Student: The target is Mini-ribonuclease 3 from Bacillota. What site are we looking at?

Tutor: A mostly helical surface with both hydrophobic and charged side chains, together with a loop near the target's N-terminus. All structures and binding effects discussed here are predicted by computation, not measured.

Student: Here is the target sequence: MRTYSPITLAFVGDAVYELLVRQYIAQHMNAPANKLHLKAVERVCCTFQSQAFARIEPVLTQEEADVFRRGRNSSTQRVPKHAKPVEYRRATGVEALFGYLYLKGDNQRIEELFARMMEDEGKTDSDSAQEKDNAQSHE

And here is the starting design, a minibinder of 91 residues: SLNGPLSPRERGLYEMLRVKPMRRVRDYVASGGDADALEEMIAALYGVVLALRELATPEEARRIVAALLRRVSAETGVSVAELRRRIRAEQ

The predicted pose of the binder on its target:
């Protein structure tokens, strides 16, 4: 398989992850269009991605963990003003991982990991005061 | 596409790669043209250029970028020439 830079992996993964979120919302929620957009924003924000990564970290292969670390550790220094740097870097790692799996053609693994990130294992709903995350600040 | 239809491969790359830039376009428009939002939009467009160096041939990349910039220009009022100038400045 061709090796891609962490920057390219994360750029591709941003699109892949957003598509998965929007598909998930369309399949699991019945709401007006403007409410669906807000629900998508909640799940694509770096705070959510960083927290949800904890659900997949234990089941990553060594290769997948290496890809995540490369994305997290990428040299890009453009952290938006309102973003927490640690969360932003972890979100970049998540995106690099999904970009890697997508370009590798491993759709089954994408589905498995994404489903774990969306699991509601007795957790409370997302806080309505959750900080706003939009594409201009992180991905 | 303003330069004629993109091939199926080019269309697939375009649809994937426009996601982040078009999000930045919406932010720029919503902000009323804020300078920081403009910079984030240009950075996203430059990211498309970099990704295409790894994902596409030079000819495919030229057609995809041209289509994307025309769309961004139509939605933001920033001319294609200005967009290209700012992207070059990122290099």
């Amino acid at each position: 398989m061709r090796t891609y830079s962490p920057i390219t992996l994360a750029f591709v993964g941003d699109a892949v992850y957003e598509l998965l979120v929007r598909q998930y919302i369309a399949q699991h929620m019945n709401a007006p269009a403007n409410k669906l957009h807000l629900k998508a924003v909640e799940r694509v924000c770096c705070t959510f991605q960083s927290q949800a990564f904890a659900r997949i970290e234990p089941v990553l292969t060594q290769e997948e963990a290496d890809v995540f670390r490369r994305g997290r550790n990428s040299s890009t220094q453009r952290v938006p003003k309102h973003a927490k740097p640690v969360e932003y870097r972890r979100a970049t790692g998540v995106e690099a991982l999904f970009g890697y799996l997508y370009l590798k053609g491993d759709n089954q693994r994408i589905e498995e990991l994404f489903a774990r990130m969306m699991e509601d294992e007795g957790k409370t709903d997302s806080d309505s005061a959750q900080e706003k995350d939009n594409a201009q600040s992180h991905e | 596409s303003l330069n004629g239809p993109l091939s199926p491969r080019e269309r697939g790359l375009y649809e994937m790669l426009r996601v982040k830039p078009m999000r930045r376009v919406r932010d720029y428009v919503a902000s009323g043209g804020d300078a920081d939002a403009l910079e984030e939009m240009i950075a996203a467009l430059y990211g498309v250029v970099l990704a295409l160096r790894e994902l596409a041939t030079p000819e495919e990349a030229r057609r995809i970028v041209a289509a994307l910039l025309r769309r961004v220009s139509a939605e933001t009022g920033v001319s294609v020439a200005e967009l290209r100038r700012r992207i070059r400045a990122e290099q």

How do they meet?

Tutor: On the binder's first helix, M16, L17, V19, K20 and P21 cover a patch made of target F11, V12, D14 and A15, while R23 forms salt bridges with target D14 and E18. On its second helix, V48 meets target F11, and E54 and L55 sit around target Y4 and T8. Elsewhere, binder D36 pairs with target K81, and binder E90 with target R78. Each variant is made from the best design so far, the incumbent, and compared with it.

Student: What does V19E do?

Tutor: It is predicted to weaken binding. Binder V19 rests against target A15, and with glutamate there the model no longer places the binder with confidence. Alanine's methyl group offers nothing to compensate a charge, so this spot probably suits a nonpolar side chain.

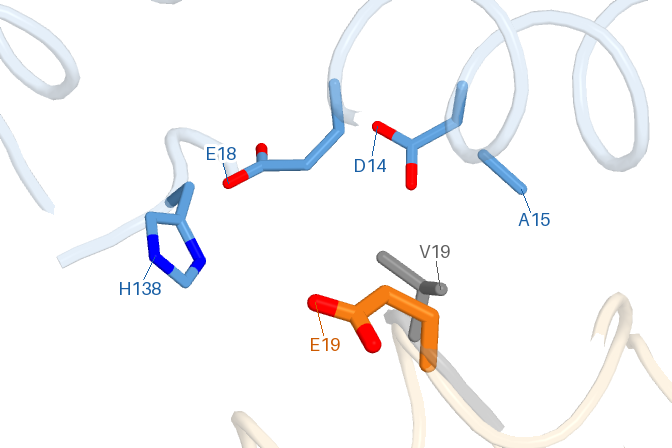
V19E is shown near target D14, A15 and E18, with the old side chain in gray, the new one in orange and target residues in blue. Here and below, any dashes link polar atoms that lie close in one sampled model; the discussion ignores those that don't recur across predictions.

Student: And R23V?

Tutor: Predicted binding is greatly reduced. The binder's arginine reaches the carboxylates of target D14 and E18, whereas valine is short and neutral. No reliable binding geometry emerges, plausibly because that charge pairing is gone.

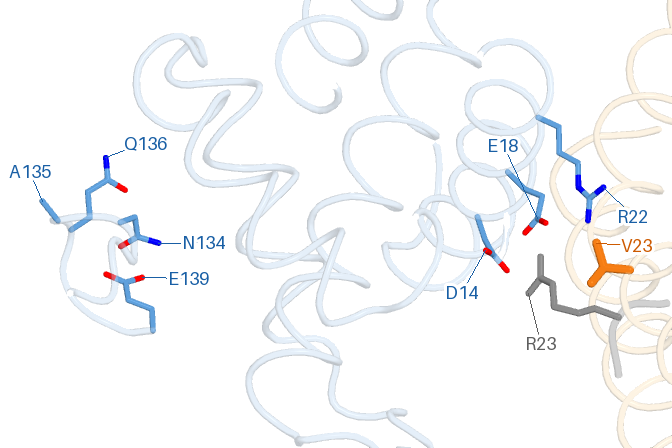
R23V is shown with target residues including D14, E18 and R22.

Student: What about R23F+D27P?

Tutor: This pair is predicted to weaken binding sharply, and the binder's placement becomes uncertain. Phenylalanine cannot replace the salt bridges to target D14 and E18. Binder D27 has no consistent target contact, but proline lacks the backbone NH used in helical hydrogen bonds and could distort the first helix. The variant does not separate these effects.

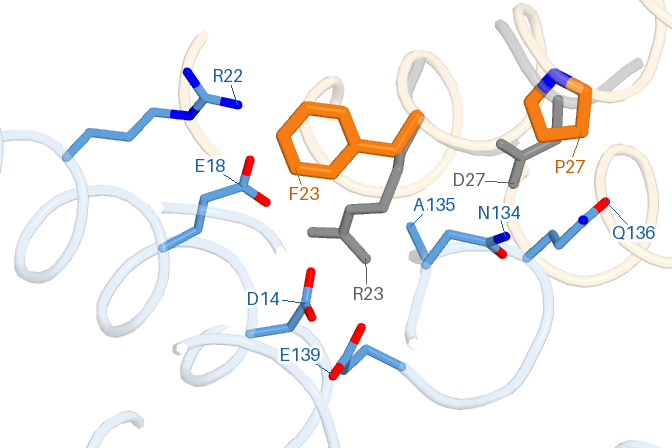
R23F+D27P is laid onto the earlier design's pose, near target D14, E18 and R22.

Student: How does L50Q+E54D fare on the second helix?

Tutor: Predicted binding is reduced, with no dependable model of the complex. Binder L50 only grazes target T8. Binder E54, however, lies against target Y4, S5 and T8, and hydrogen bonds with S5, T8 and the backbone of S5, besides making a backbone hydrogen bond with target R2. Aspartate keeps the charge but is one methylene shorter, so it may not reach that network. L50Q could also contribute.

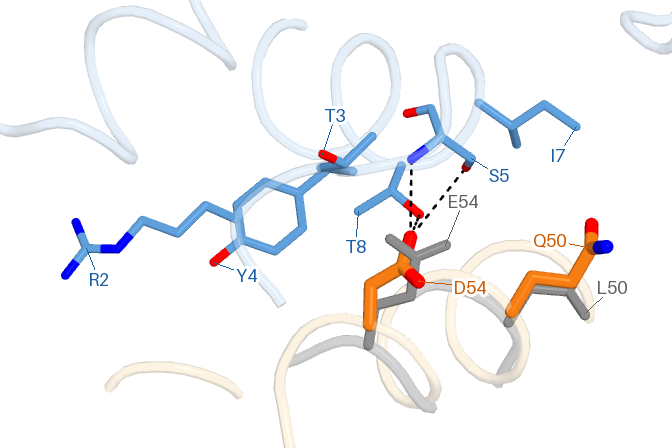
L50Q+E54D is shown with target R2, Y4, S5 and T8.

Student: What happens with L55I?

Tutor: It is predicted to weaken binding greatly. Binder L55 nestles among target Y4, T8 and L103, and the variant has no convincing docked arrangement. Isoleucine is the same size but branches closer to the backbone, which suggests that shape matters here as well as hydrophobicity.

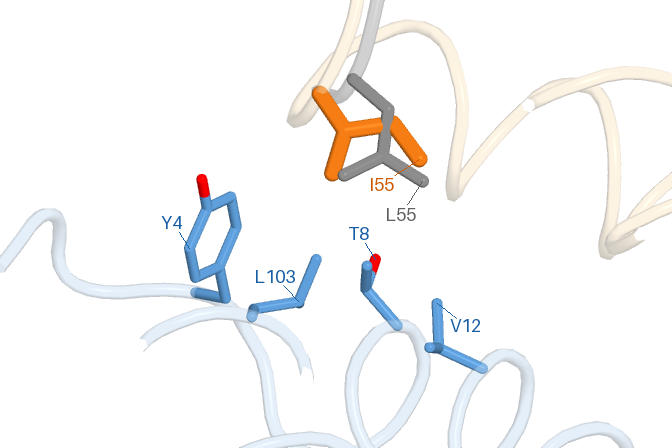
L55I is shown among target Y4, T8, V12 and L103.

Student: And R23M?

Tutor: Predicted binding is much reduced, and the model cannot settle where the binder sits. Methionine is long and flexible like arginine, but offers target D14 and E18 no positive charge. A long side chain alone appears insufficient.

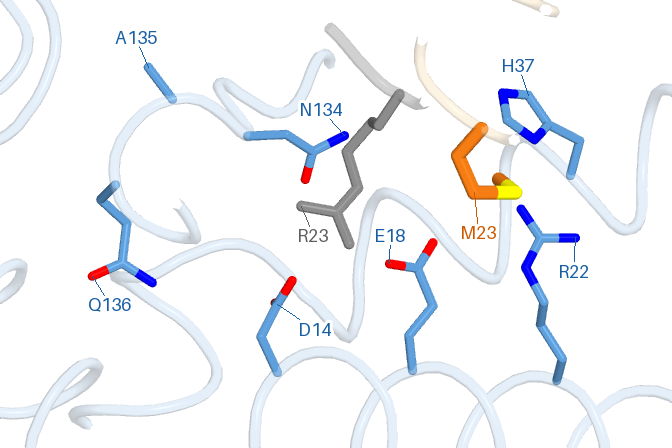
R23M is shown beside target D14, E18 and R22.

Student: What does R24K+D27A give?

Tutor: Predicted binding is improved, and this variant becomes the incumbent. On the binder's first helix, R24 only brushes H138 and E139 at the target's C-terminus, and K24 has no persistent contact. Neither does binder position 27, before or after, so the contacts do not explain the gain. Alanine favors a helix more than aspartate does, which might help, but neither mutation can be credited alone.

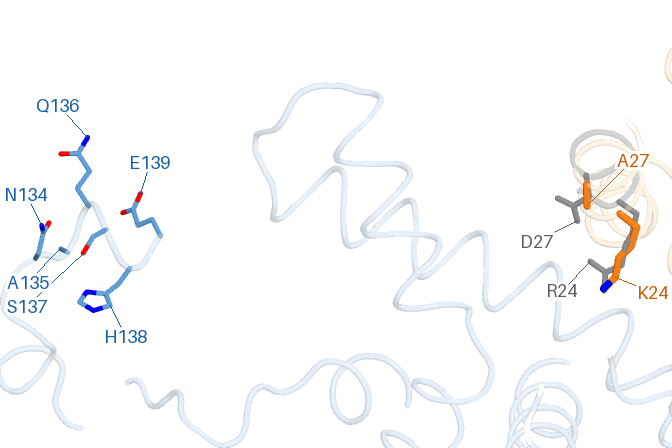
R24K+D27A is shown with target residues N134 through E139.

Student: With those carried forward, what about V48T?

Tutor: It is predicted to strengthen binding, so T48 joins the incumbent. Both valine and threonine lie against target F11 from the binder's second helix. Threonine keeps the branched shape while exchanging a methyl for a hydroxyl. No new hydrogen bond to the target appears, so the reason for the improvement remains unclear.

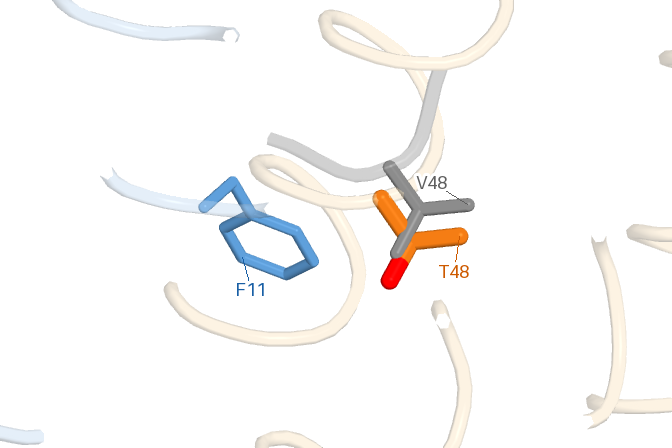
V48T is shown next to target F11.

Student: And its neighbor, G47S?

Tutor: Here predicted binding is sharply reduced. Binder G47 makes only glancing contact with target F11, while serine presses against it. More contact need not be favorable: glycine may leave room for the aromatic ring that even a small side chain intrudes on.

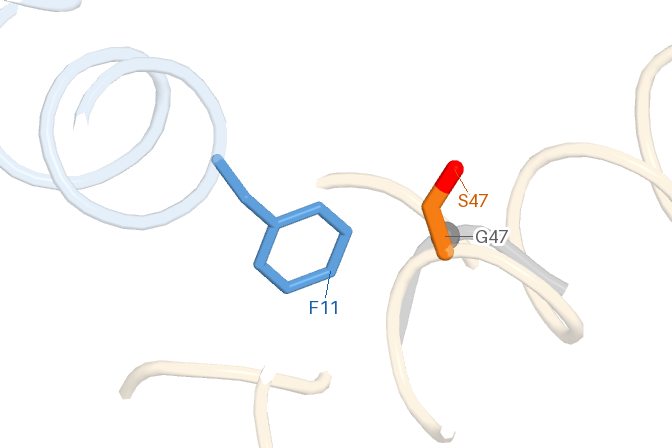
G47S is shown next to target F11.

Student: What does R23G do?

Tutor: It is predicted to weaken binding severely. Glycine removes the whole side chain that pairs with target D14 and E18, and the complex can no longer be modelled with confidence. Its flexibility may also loosen the first helix, although loss of charge is the feature it shares with the earlier replacements.

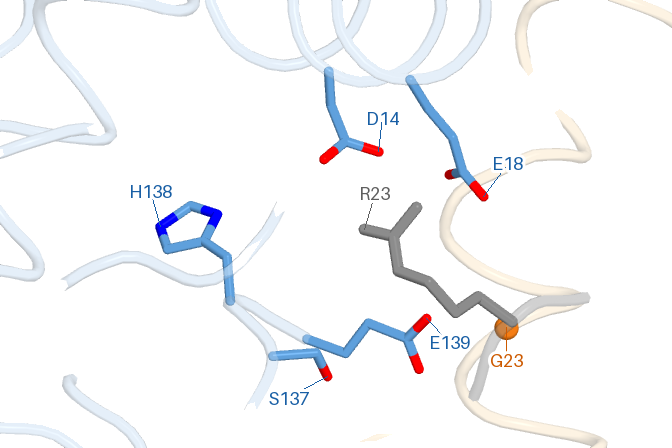
R23G is shown with target residues including D14 and E18.

Student: How about G47I?

Tutor: Predicted binding is greatly reduced. Where glycine scarcely meets target F11, isoleucine contacts both F11 and I7. Binder A51 gains contact with target T8, but binder P21 loses its contact with F11. Since a small polar residue and a larger hydrophobic one both fare poorly, limited space is a likelier explanation than polarity.

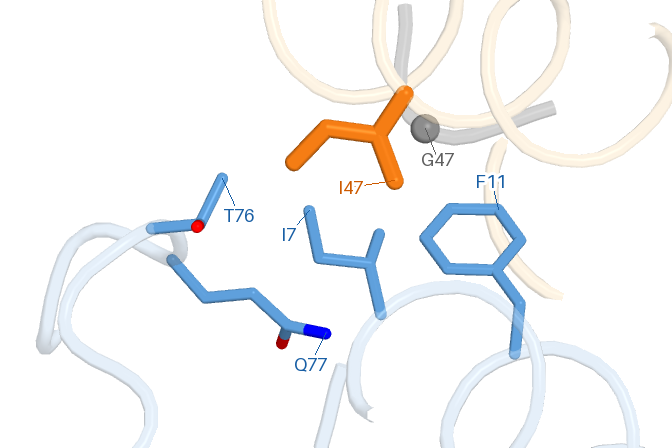
G47I is shown with target I7, F11, T76 and Q77.

Student: What comes of K24Y?

Tutor: A large reduction in predicted binding. Binder K24 has no regular partner on the target, and tyrosine only skims target P80. Meanwhile the salt bridge from E90, on the binder's fourth helix, to target R78 disappears. The ring gains little packing in exchange for the positive charge, though these changes do not clearly account for so large an effect.

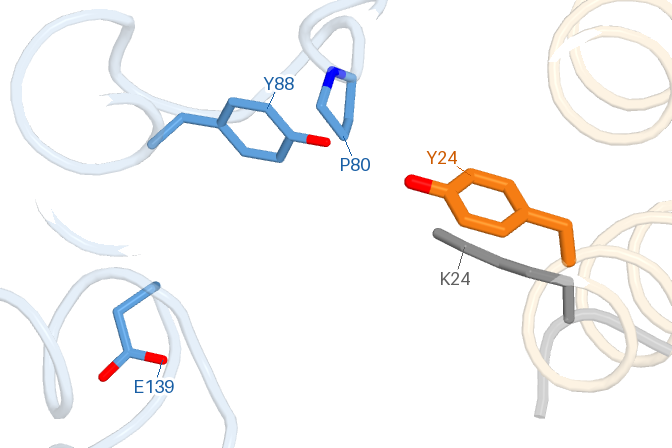
K24Y is shown with target P80, Y88 and E139.

Student: And M16I?

Tutor: This mutation is predicted to strengthen binding and is carried forward. In the incumbent it replaces, binder M16 lies against target V12 and Y102. Isoleucine keeps Y102 and trades V12 for A15, and its more compact, less flexible side chain may fit this hydrophobic patch better. The salt bridges from binder D36 to target K81 and binder E90 to target R78 are lost, which suggests that they are dispensable.

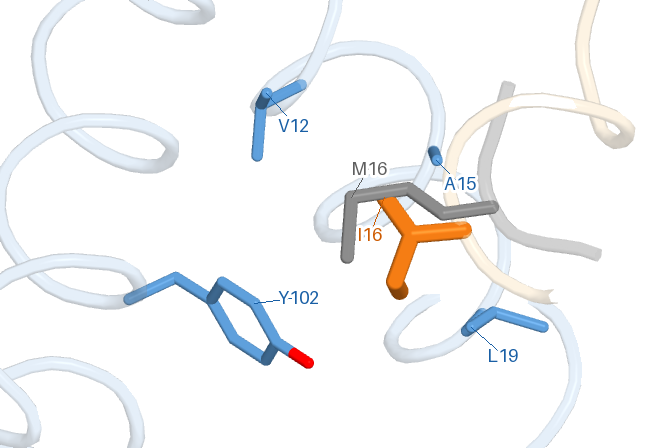
M16I is shown among target V12, A15, L19 and Y102.

Student: What about R23Y+A51L?

Tutor: Together they are predicted to weaken binding greatly, leaving no trustworthy placement. Binder R23 rests against target E18 as well as pairing with it and D14, and tyrosine cannot supply that charge. On the second helix, binder A51 lightly touches target T8 and F11, where leucine might be crowded. The earlier variants make the lost arginine a likely cause, but the share of A51L is unknown.

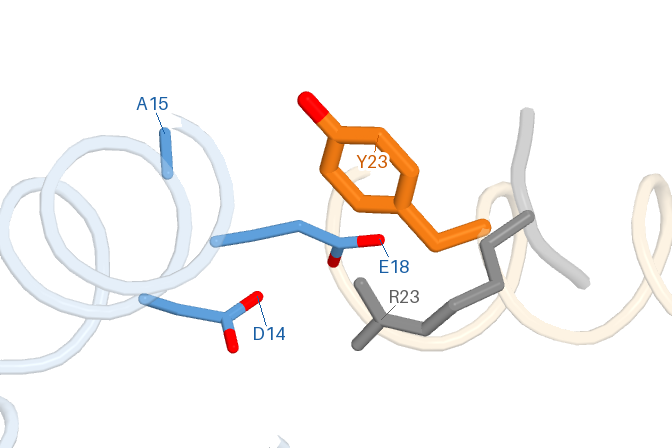
R23Y is shown beside target D14, A15 and E18.

Student: How does A51T+R70N compare?

Tutor: Predicted binding is reduced. Binder T51 makes fuller contact with target F11 than alanine does, while position 70, on the binder's third helix, has no lasting target contact either way. The binder shifts on the target: its E90 regains target R78, but its L55 loses target L103. Extra bulk at position 51 may push the second helix out of place, although an effect of R70N cannot be excluded.

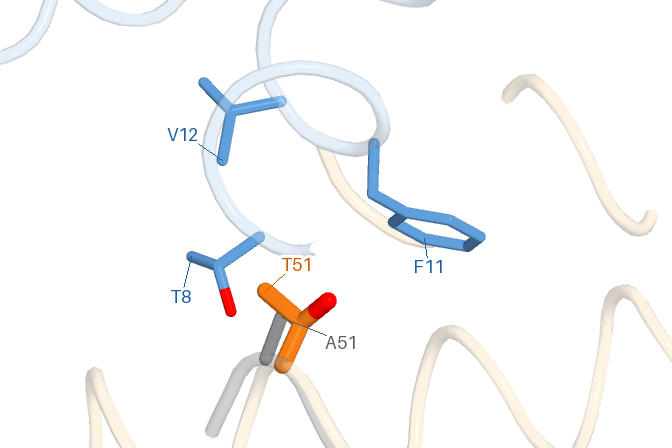
A51T is shown with target T8, F11 and V12.

Student: And I16V?

Tutor: It is predicted to weaken binding, so I16 stays. Valine retains target Y102 but contacts V12 instead of A15, as methionine does. Of these side chains, only isoleucine packs against both A15 and Y102, so its advantage may come from combining branching with enough reach.

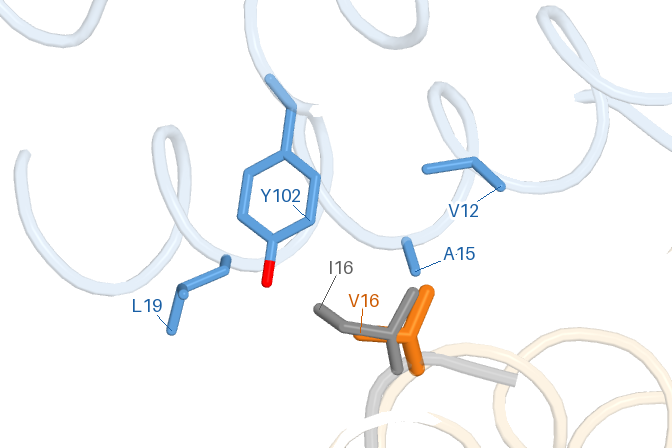
I16V is shown among target V12, A15, L19 and Y102.

Student: What does L55I do in the present incumbent?

Tutor: Predicted binding is again greatly reduced. This time the contacts can be compared: isoleucine keeps target Y4 and L103 but loses T8. Binder R26 also ceases to sit near the like-charged target R22, yet any relief from repulsion evidently does not compensate. The result supports the inference that leucine's shape suits this spot.

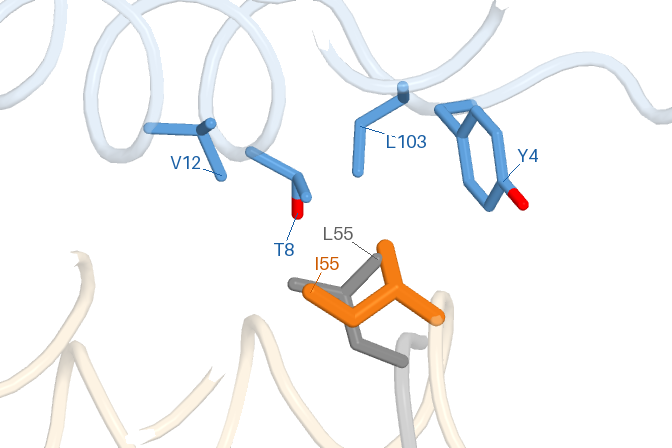
L55I is shown with target Y4, T8, V12 and L103.

Student: Which design comes out best overall?

Tutor: The one carrying M16I+R24K+D27A+V48T. Its predicted binding is greatly improved over the start, and its interface is modelled with confidence.

Its sequence is: SLNGPLSPRERGLYEILRVKPMRKVRAYVASGGDADALEEMIAALYGTVLALRELATPEEARRIVAALLRRVSAETGVSVAELRRRIRAEQ

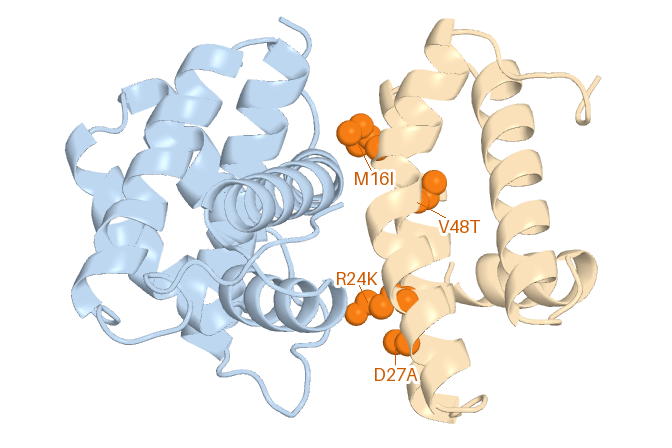
The whole final complex is shown with the target in pale blue, the binder in pale orange and the side chains that differ from the start as orange spheres.

Student: So what does this target want from a binder?

Tutor: The predictions favor a closely fitted, largely hydrophobic center flanked by polar anchors. On one side, binder R23 supplies a long, positive side chain to target D14 and E18. On the other, binder E54 hydrogen bonds around target R2, S5 and T8, beside a leucine at binder position 55 that fits target Y4, T8 and L103.

In the center, they favor isoleucine at binder position 16 against target A15 and Y102, and nonpolar V19 against A15. Target F11 is covered by binder L17, K20 and T48, with threonine preferred to valine. Next to that ring, binder position 47 does best as glycine, and position 51 should probably stay small, though that evidence comes only from paired mutations. Binder K24 and A27 are favored together without any steady contact of their own.

The predictions argue against neutral replacements for binder R23, a negative charge at position 19, tyrosine at 24, added bulk at 47, isoleucine at 55 and, less certainly, a shorter acid at 54. Preserving the anchors and the fit around target F11 appears to matter more than adding contacts or keeping the outlying salt bridges.